# Side-chain replacements in a 94-residue minibinder against a DUF4406 domain-containing protein from *Porphyromonas levii*

## The target surface and the starting design

The surface covered by the binder is mixed in character. One helix offers a tryptophan beside acidic residues, and another presents leucine, valine and alanine among polar and charged side chains. Nearby lie a pair of arginines and an exposed strand rich in tyrosine, which runs into a loop ending in lysines. The target is a DUF4406 domain-containing protein from *Porphyromonas levii*, and the sequence used may be one domain of it.

All structures and outcomes here were computed, not measured. The effects on binding are model predictions, and experiments might show something different.

Target sequence: MNALKQKIYISGPITGLPEEKVRYDFHEAENRLRRLFPTYELVNPLHNVLPFDAPWEEHIEADLRIMEECNAVYFMDGWENSLGCQVEHARAVELLIDRYYQSPIKQKSHEKTIQ

Starting design: QKEELSAEEAYEAIKKKFDKRKDKLSGKQRRIIERLLKTVRSIYDVPAPVKVIDDDDDVVVSSGSSEEWSDFYAEAVLSIIQKFLSNLAAERVQ

Here is the predicted structure of the unmutated complex.
Amino acid sequence: MNALKQKIYISGPITGLPEEKVRYDFHEAENRLRRLFPTYELVNPLHNVLPFDAPWEEHIEADLRIMEECNAVYFMDGWENSLGCQVEHARAVELLIDRYYQSPIKQKSHEKTIQ
Amino acid sequence: QKEELSAEEAYEAIKKKFDKRKDKLSGKQRRIIERLLKTVRSIYDVPAPVKVIDDDDDVVVSSGSSEEWSDFYAEAVLSIIQKFLSNLAAERVQ
């Protein structure tokens, strides 16, 4: 039964990264989410109509409008250091949208040597 | 300084820096930073826990306390704002 389809938005680092890496990382996220949430519609911001080189402020506003309609957000590794992802995260918090994370949130634990 | 700042002290320091540099930001940039700062203040009122996907593709609720998660989030957000504001003084963000 396909009465209602939940949506999950993919949030990940884009700005300052090579386009091929960005496409690869988002594609991997899509593959994982298809396995984890087979009934969800995946919403990938890389499919937006805005030019890849548009100002990040315009990208984020368009992406936020799309994300606000989703039931959940998946945060890819590296989101913590991306201004765009932080904006998306803040909005998800404001709207109480379910948040999923690719990896555990790193805390300042006793960690040595190789970083 | 020589000591680690509390989340509250870090917030106030970053808020002060933002207020001093507002006039150098576009309207959009200003609104974005204001949203981030608001979220830092409100994160402690949001029901944690966060959902993490483990290596076996199972959804696991984080075992950390809500306060520990909120402190981590606040530090991360304040750090990125500080970097953004510092780069504004020297050069563009990107």

The binder meets this surface with two helices and a short pair of strands. On its helix 2, K28 formed a salt bridge with target E61, I32 lay against target W56, and L36 covered target Q86 and V87. Further along, T39 and I43 reached target V93. Strand 1 ran beside the target's tyrosine strand, with K51 and I53 both sharing backbone hydrogen bonds with target Y101. On strand 2, D57 formed salt bridges with target R32 and R35. Helix 3 brought W69, F72 and Y73 to an area that includes target W79, H89 and I105, then I80 to target N81 and L83, and F84 to target L83.

Each variant below was built from the best design so far and compared with it.

## F84I

The variant carried one replacement, F84I, near the end of helix 3. The modelled interaction got much weaker, and the best design so far was kept. F84 had rested against target L83, but with isoleucine the model no longer settled on a reliable placement of the binder, so the new contacts cannot be read. Greasiness was retained, so its loss is not the cause. Isoleucine's branching close to the backbone may suit this spot poorly.

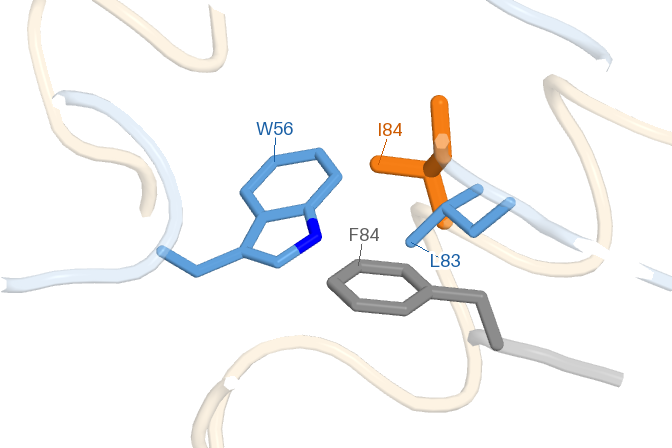
Close-up of F84I beside target W56 and L83, with the old side chain in gray, the new one in orange and the target's residues in blue. Only one of the repeated predictions is pictured each time, with dashes for its possible hydrogen bonds; some don't hold up in repeat predictions, and the text doesn't count them.

## K51E + I53E

Two replacements on strand 1, K51E and I53E, were made together. The modelled interaction became much weaker, and the design was not carried forward. K51 had lain on target Y100, while I53 had covered target R32, L36 and Y74. No dependable placement remained after the change. Two negative charges, one of them replacing a greasy residue beside target L36 and Y74, probably suit this strand badly, but the pair cannot be separated.

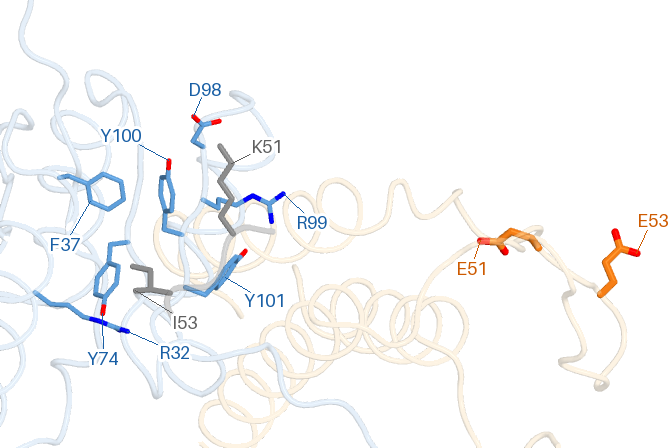
Close-up of K51E and I53E, laid onto the earlier design's pose, near target R32, Y74, Y100 and Y101.

## F84L + Q94M

This variant joined F84L on helix 3 to Q94M at the binder's far end. The modelled interaction was essentially unchanged, and the best design so far stayed in place. L84 kept the contact with target L83 and added one with target W56. Neither Q94 nor M94 held a steady contact with the target. Elsewhere, W69 lost its contact with target Y101, which may have offset the gain.

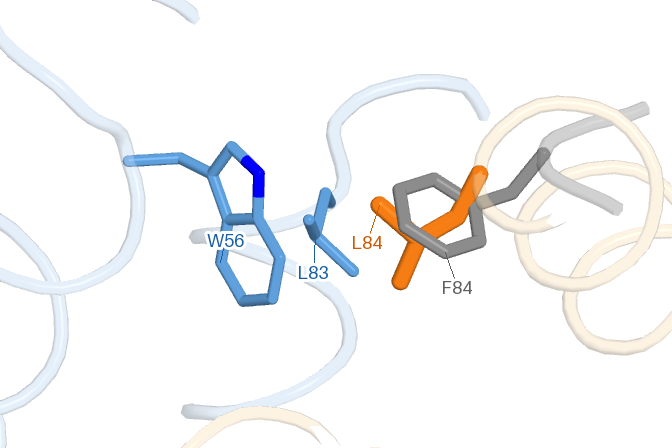
Close-up of F84L near target W56 and L83.

## R35K

Here the replacement was R35K, midway along helix 2. The modelled interaction stayed about level, so the earlier design was retained. Binder R35 had sat near target R91, a like charge. K35 remained near it but also formed a salt bridge with target E94. P49 gained a contact with target Y101, while V59 lost target Y100 and Y73 lost target W79. Both side chains are positively charged, which may be why so little changed overall.

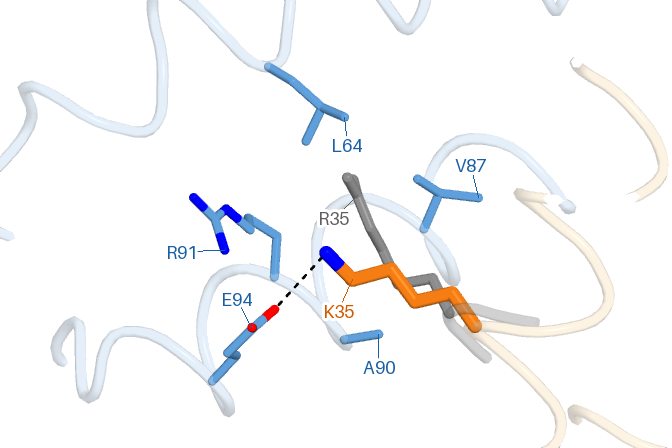
Close-up of R35K among target A90, R91 and E94.

## L36Y + F84Y

Two tyrosines were introduced, L36Y on helix 2 and F84Y on helix 3. The modelled interaction weakened greatly, and the variant was set aside. L36 had covered target Q86 and V87, and F84 had touched target L83. With both replaced, the binder had no trustworthy placement. Tyrosine is larger than leucine and more polar than phenylalanine, so either change might have disturbed the fit. Nothing here shows which mattered more.

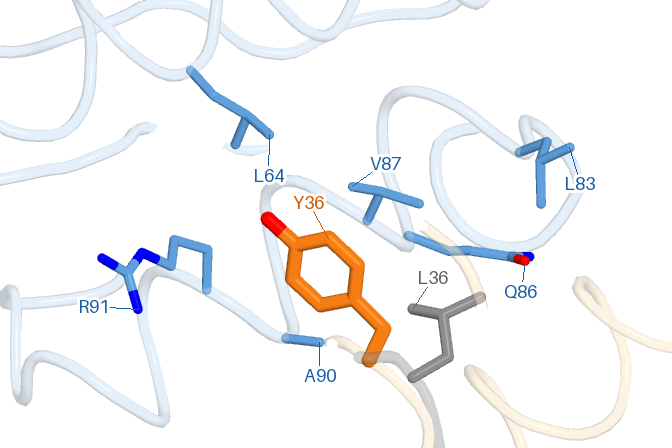
Close-up of L36Y near target L83, Q86, V87 and A90.

## R35N + D57Y

R35N on helix 2 was combined with D57Y on strand 2. The modelled interaction barely moved, and the best design so far remained the same. N35 had no steady contact with the target. D57 had made salt bridges with target R32 and R35 and touched target L36, whereas Y57 only lay against target R35. Backbone hydrogen bonds from K51 to target Y101 and from I53 to target R32 were also lost. These contacts do not explain why the prediction held level.

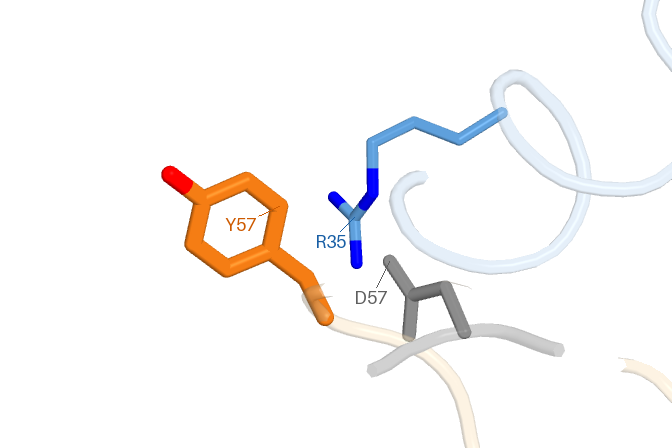
Close-up of D57Y beside target R35, with the old binder laid onto the new pose.

## K28L + K51Y

K28L, near the start of helix 2, was paired with K51Y on strand 1. The modelled interaction got stronger, and this variant became the best design so far. L28 still lay against target E57 and E61 but gave up the salt bridge with E61. Y51 moved from target Y100 to Y101, S103 and P104, and V50 took up a backbone hydrogen bond with target Y101. An aromatic side chain may suit this tyrosine-rich edge better than lysine, though the two replacements were not tested apart.

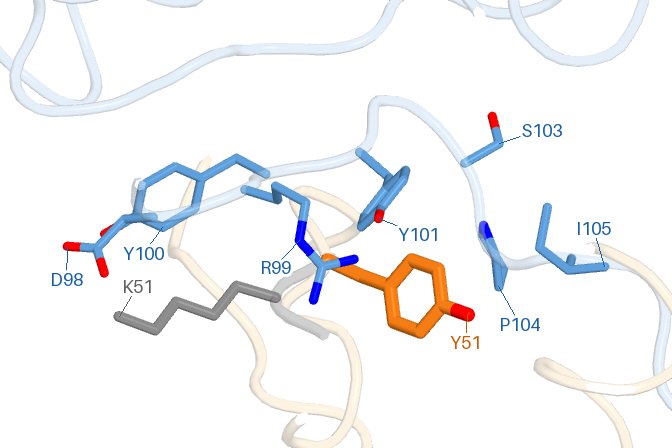
Close-up of K51Y among target Y100, Y101, S103 and P104.

## Q29N + A48S

Next came Q29N on helix 2 and A48S in the loop before strand 1. The modelled interaction became weaker, and the replacements were not kept. Q29 had only grazed target E57, and N29 made no steady contact. S48 gained contact with target L96 and a hydrogen bond to target R99. The binder shifted, however, and R31 lost its salt bridge with target E61, while L36 lost target Q86. Those losses may have outweighed the new loop contacts.

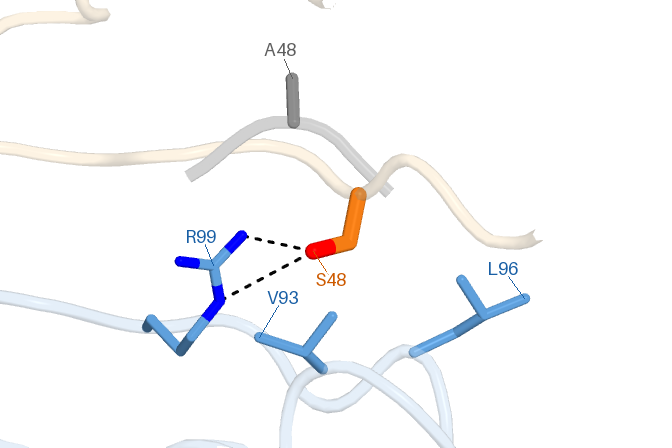
Close-up of A48S near target L96 and R99, with the old binder laid onto the new pose.

## I43L

The replacement was I43L, toward the end of helix 2. The modelled interaction got much weaker, leaving the best design so far unchanged. I43 had made only light contact with target H89 and V93, and L43 came without a reliable placement. Both residues are greasy and equal in size, so a difference in branching is the likeliest suspect. The contacts themselves do not account for so large an effect.

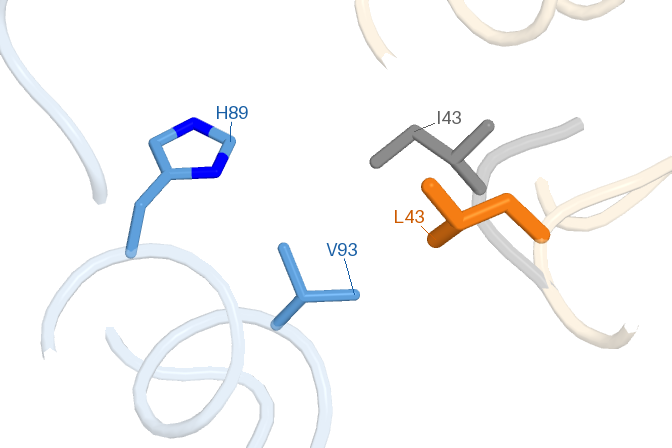
Close-up of I43L near target H89 and V93.

## I80A

I80A shortened a side chain on helix 3. The modelled interaction grew much stronger, and the variant became the best design so far. I80 had covered target N81, L83 and Q86, while A80 touched only Q86. Other contacts were rearranged: V46 reached target V93, P49 reached R99 and Y51 reached Y100, as T39 lost V93 and V50 lost Y100. The smaller residue may have relieved crowding and let the helix sit better.

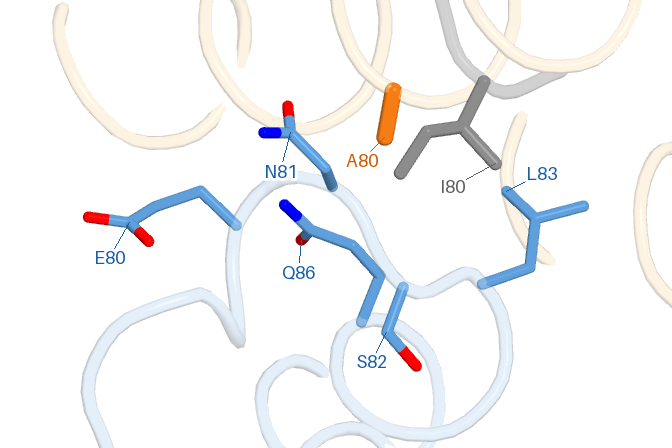
Close-up of I80A near target N81, L83 and Q86.

## A80S

A80S tested the same position with a small polar residue. The modelled interaction became weaker, so A80 was kept. A80 had rested on target Q86, and S80 formed a hydrogen bond to it instead. The binder shifted, bringing I32 to target V87 and binder R35 to target A90 and E94, but Q29 lost E57, P49 lost R99 and Y51 lost Y100. The added polarity may fit less well here, despite the new hydrogen bond.

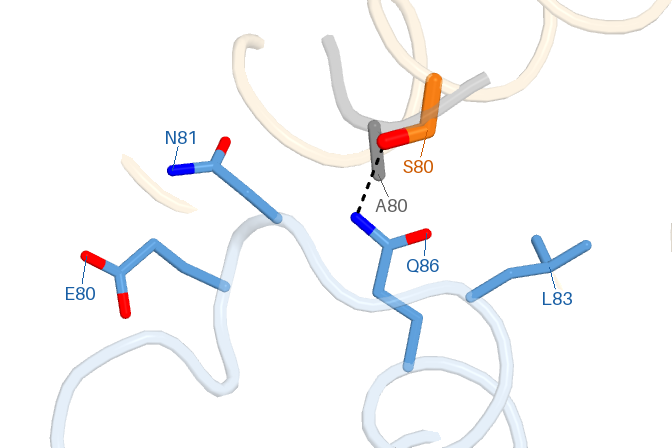
Close-up of A80S near target N81, L83 and Q86.

## S62E + F72K

S62E, in a loop, accompanied F72K on helix 3. The modelled interaction weakened sharply, and neither replacement was carried forward. S62 had made no steady contact, and E62 merely brushed target P104. F72 had lain against target W79 and I105, whereas K72 had only light contact with I105 and K106. The binder also shifted, and P47 lost its backbone hydrogen bond to target R99. Replacing an aromatic residue with a positive charge near target K106 is a plausible cause, but not an isolated one.

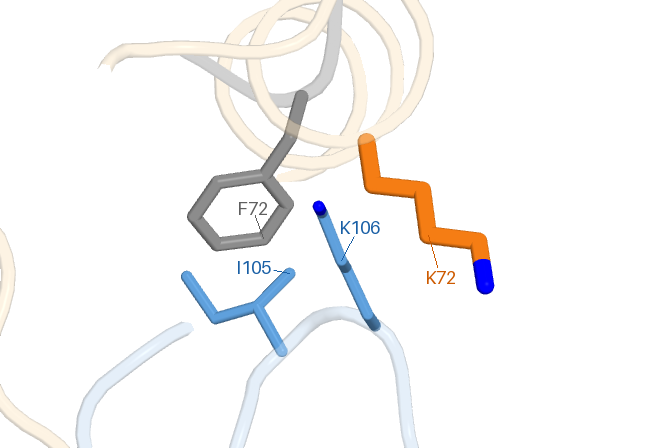
Close-up of F72K near target I105 and K106, with the old binder laid onto the new pose.

## I43L with A80 in place

I43L was tried again, now in the design carrying L28, Y51 and A80. The modelled interaction got weaker, and I43 stayed. I43 had touched target E94, while L43 lay on target V93. Meanwhile, K83 lost its hydrogen bond to target N81. A greasy contact with valine would not be expected to hurt, so the contacts leave this result largely unexplained.

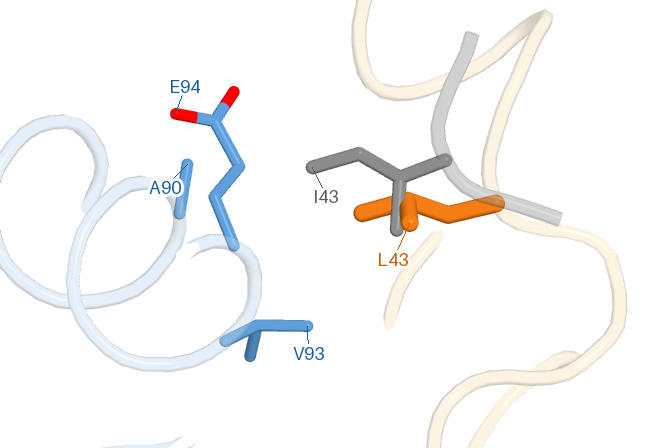
Close-up of I43L near target V93 and E94.

## L36K

L36K placed a lysine in the middle of helix 2. The modelled interaction became much weaker, and the best design so far was retained. L36 had covered target Q86 and V87. With lysine there, no confident placement emerged, so its new surroundings are unknown. Putting a charge where a greasy side chain had met valine is the probable problem.

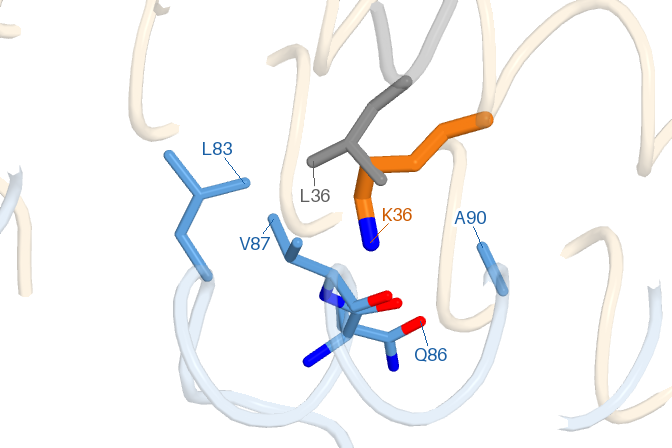
Close-up of L36K near target L83, Q86, V87 and A90.

## D57E

D57E lengthened an acidic side chain on strand 2. The modelled interaction dropped markedly, and D57 was kept. E57 preserved both salt bridges, with target R32 and R35, but lost the contact with target L36. Away from the replacement, V59 lost target F37 and W69 lost target Y101. The charge was unchanged, so it cannot be the reason, and the lost contacts only partly explain so large a drop.

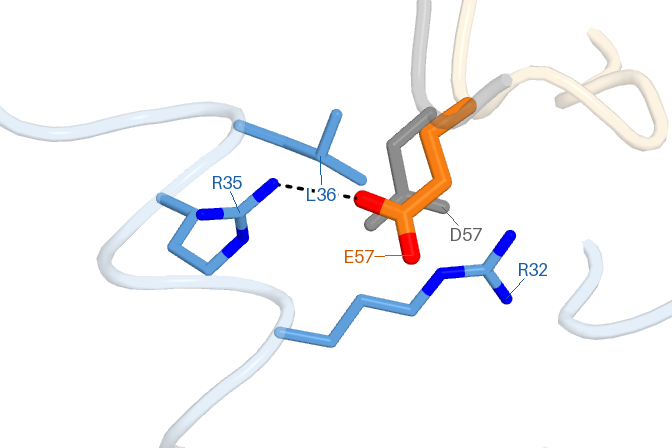
Close-up of D57E near target R32, R35 and L36.

## A48G

A48G removed the small side chain in the loop before strand 1. The modelled interaction got much weaker, and the replacement was dropped. A48 had only brushed target R99, and G48 lightly touched both L96 and R99. L36 gained target L83 and V50 gained Y101, but P49 lost R99 and V59 lost F37. Since direct contact hardly changed, glycine's extra flexibility may have unsettled the loop.

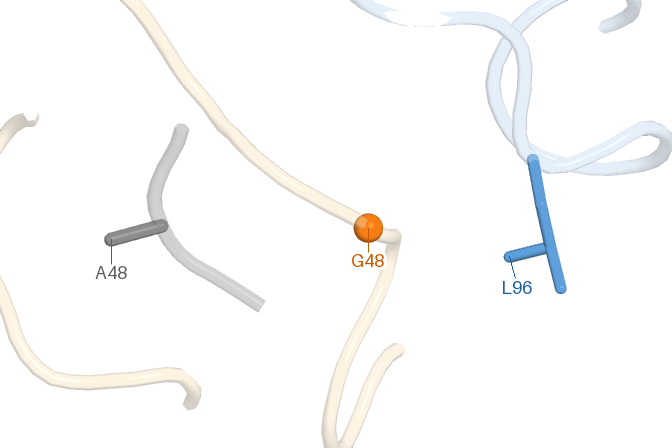
Close-up of A48G near target L96, with the old binder laid onto the new pose.

## F84L alone

F84L returned without Q94M, now in the design carrying A80. The modelled interaction became stronger, and the variant became the best design so far. F84 had met target L83, and L84 met both L83 and W56. The binder shifted: L28 gained target E61, I32 gained V87 and binder R35 gained R91, while L36 gave up Q86 and V87. Leucine's smaller, flexible side chain may fit between W56 and L83. Whether the earlier level result reflected Q94M or the older background is unclear.

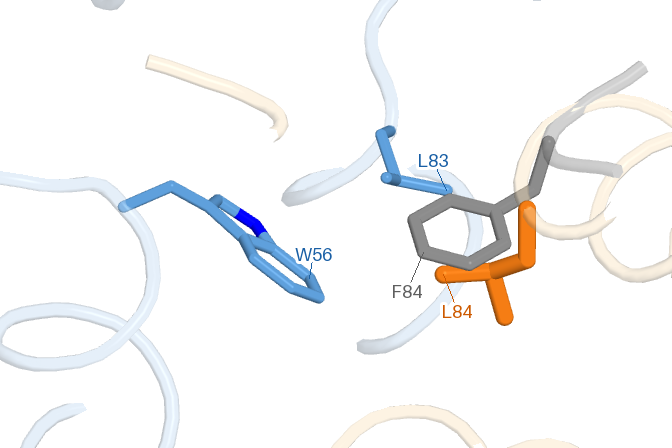
Close-up of F84L near target W56 and L83, with the old binder laid onto the new pose.

## The final design

The best design overall carries K28L, K51Y, I80A and F84L, and its modelled interaction is much stronger than that of the starting design.

Final design: QKEELSAEEAYEAIKKKFDKRKDKLSGLQRRIIERLLKTVRSIYDVPAPVYVIDDDDDVVVSSGSSEEWSDFYAEAVLSAIQKLLSNLAAERVQ

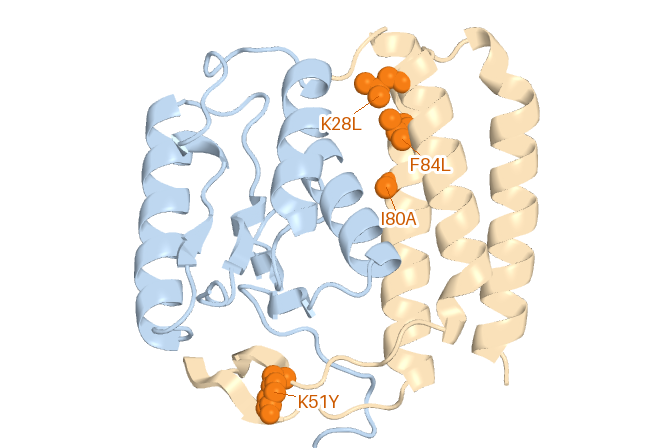
The whole final complex, with the target in pale blue, the binder in pale orange and the side chains that differ from the start as orange spheres.

## What this target wants from a binder

The predictions favor a greasy helix 2 flanked by selected charges. L36 should stay leucine: lysine failed there alone, and tyrosine failed alongside F84Y. In the final model, I32 covers target W56 and V87, while R31 and binder R35 form salt bridges with target E61 and E94. Position 35 tolerated lysine, so a positive charge seems sufficient. Isoleucine was favored over leucine at position 43 in both backgrounds, for reasons the contacts do not reveal.

On helix 3, position 80 favors alanine over both bulkier isoleucine and polar serine. Position 84 favors leucine, which reaches target W56 and L83, and isoleucine should be avoided there. F72 is best left aromatic beside target W79 and I105, although its lysine replacement was tested only with S62E. W69 and Y73 also make contacts in the final model, but were never varied.

Along the strands, tyrosine at position 51 and leucine at position 28 are favored as a pair, with their separate shares unknown. Acidic residues at positions 51 and 53 together are best avoided. D57 pairs with target R32 and R35 and should not be lengthened to glutamate, yet its tyrosine replacement, made with R35N, cost little, so those salt bridges may not be essential. In the loop, A48 is the safest choice: glycine was much worse, and serine was worse when combined with Q29N.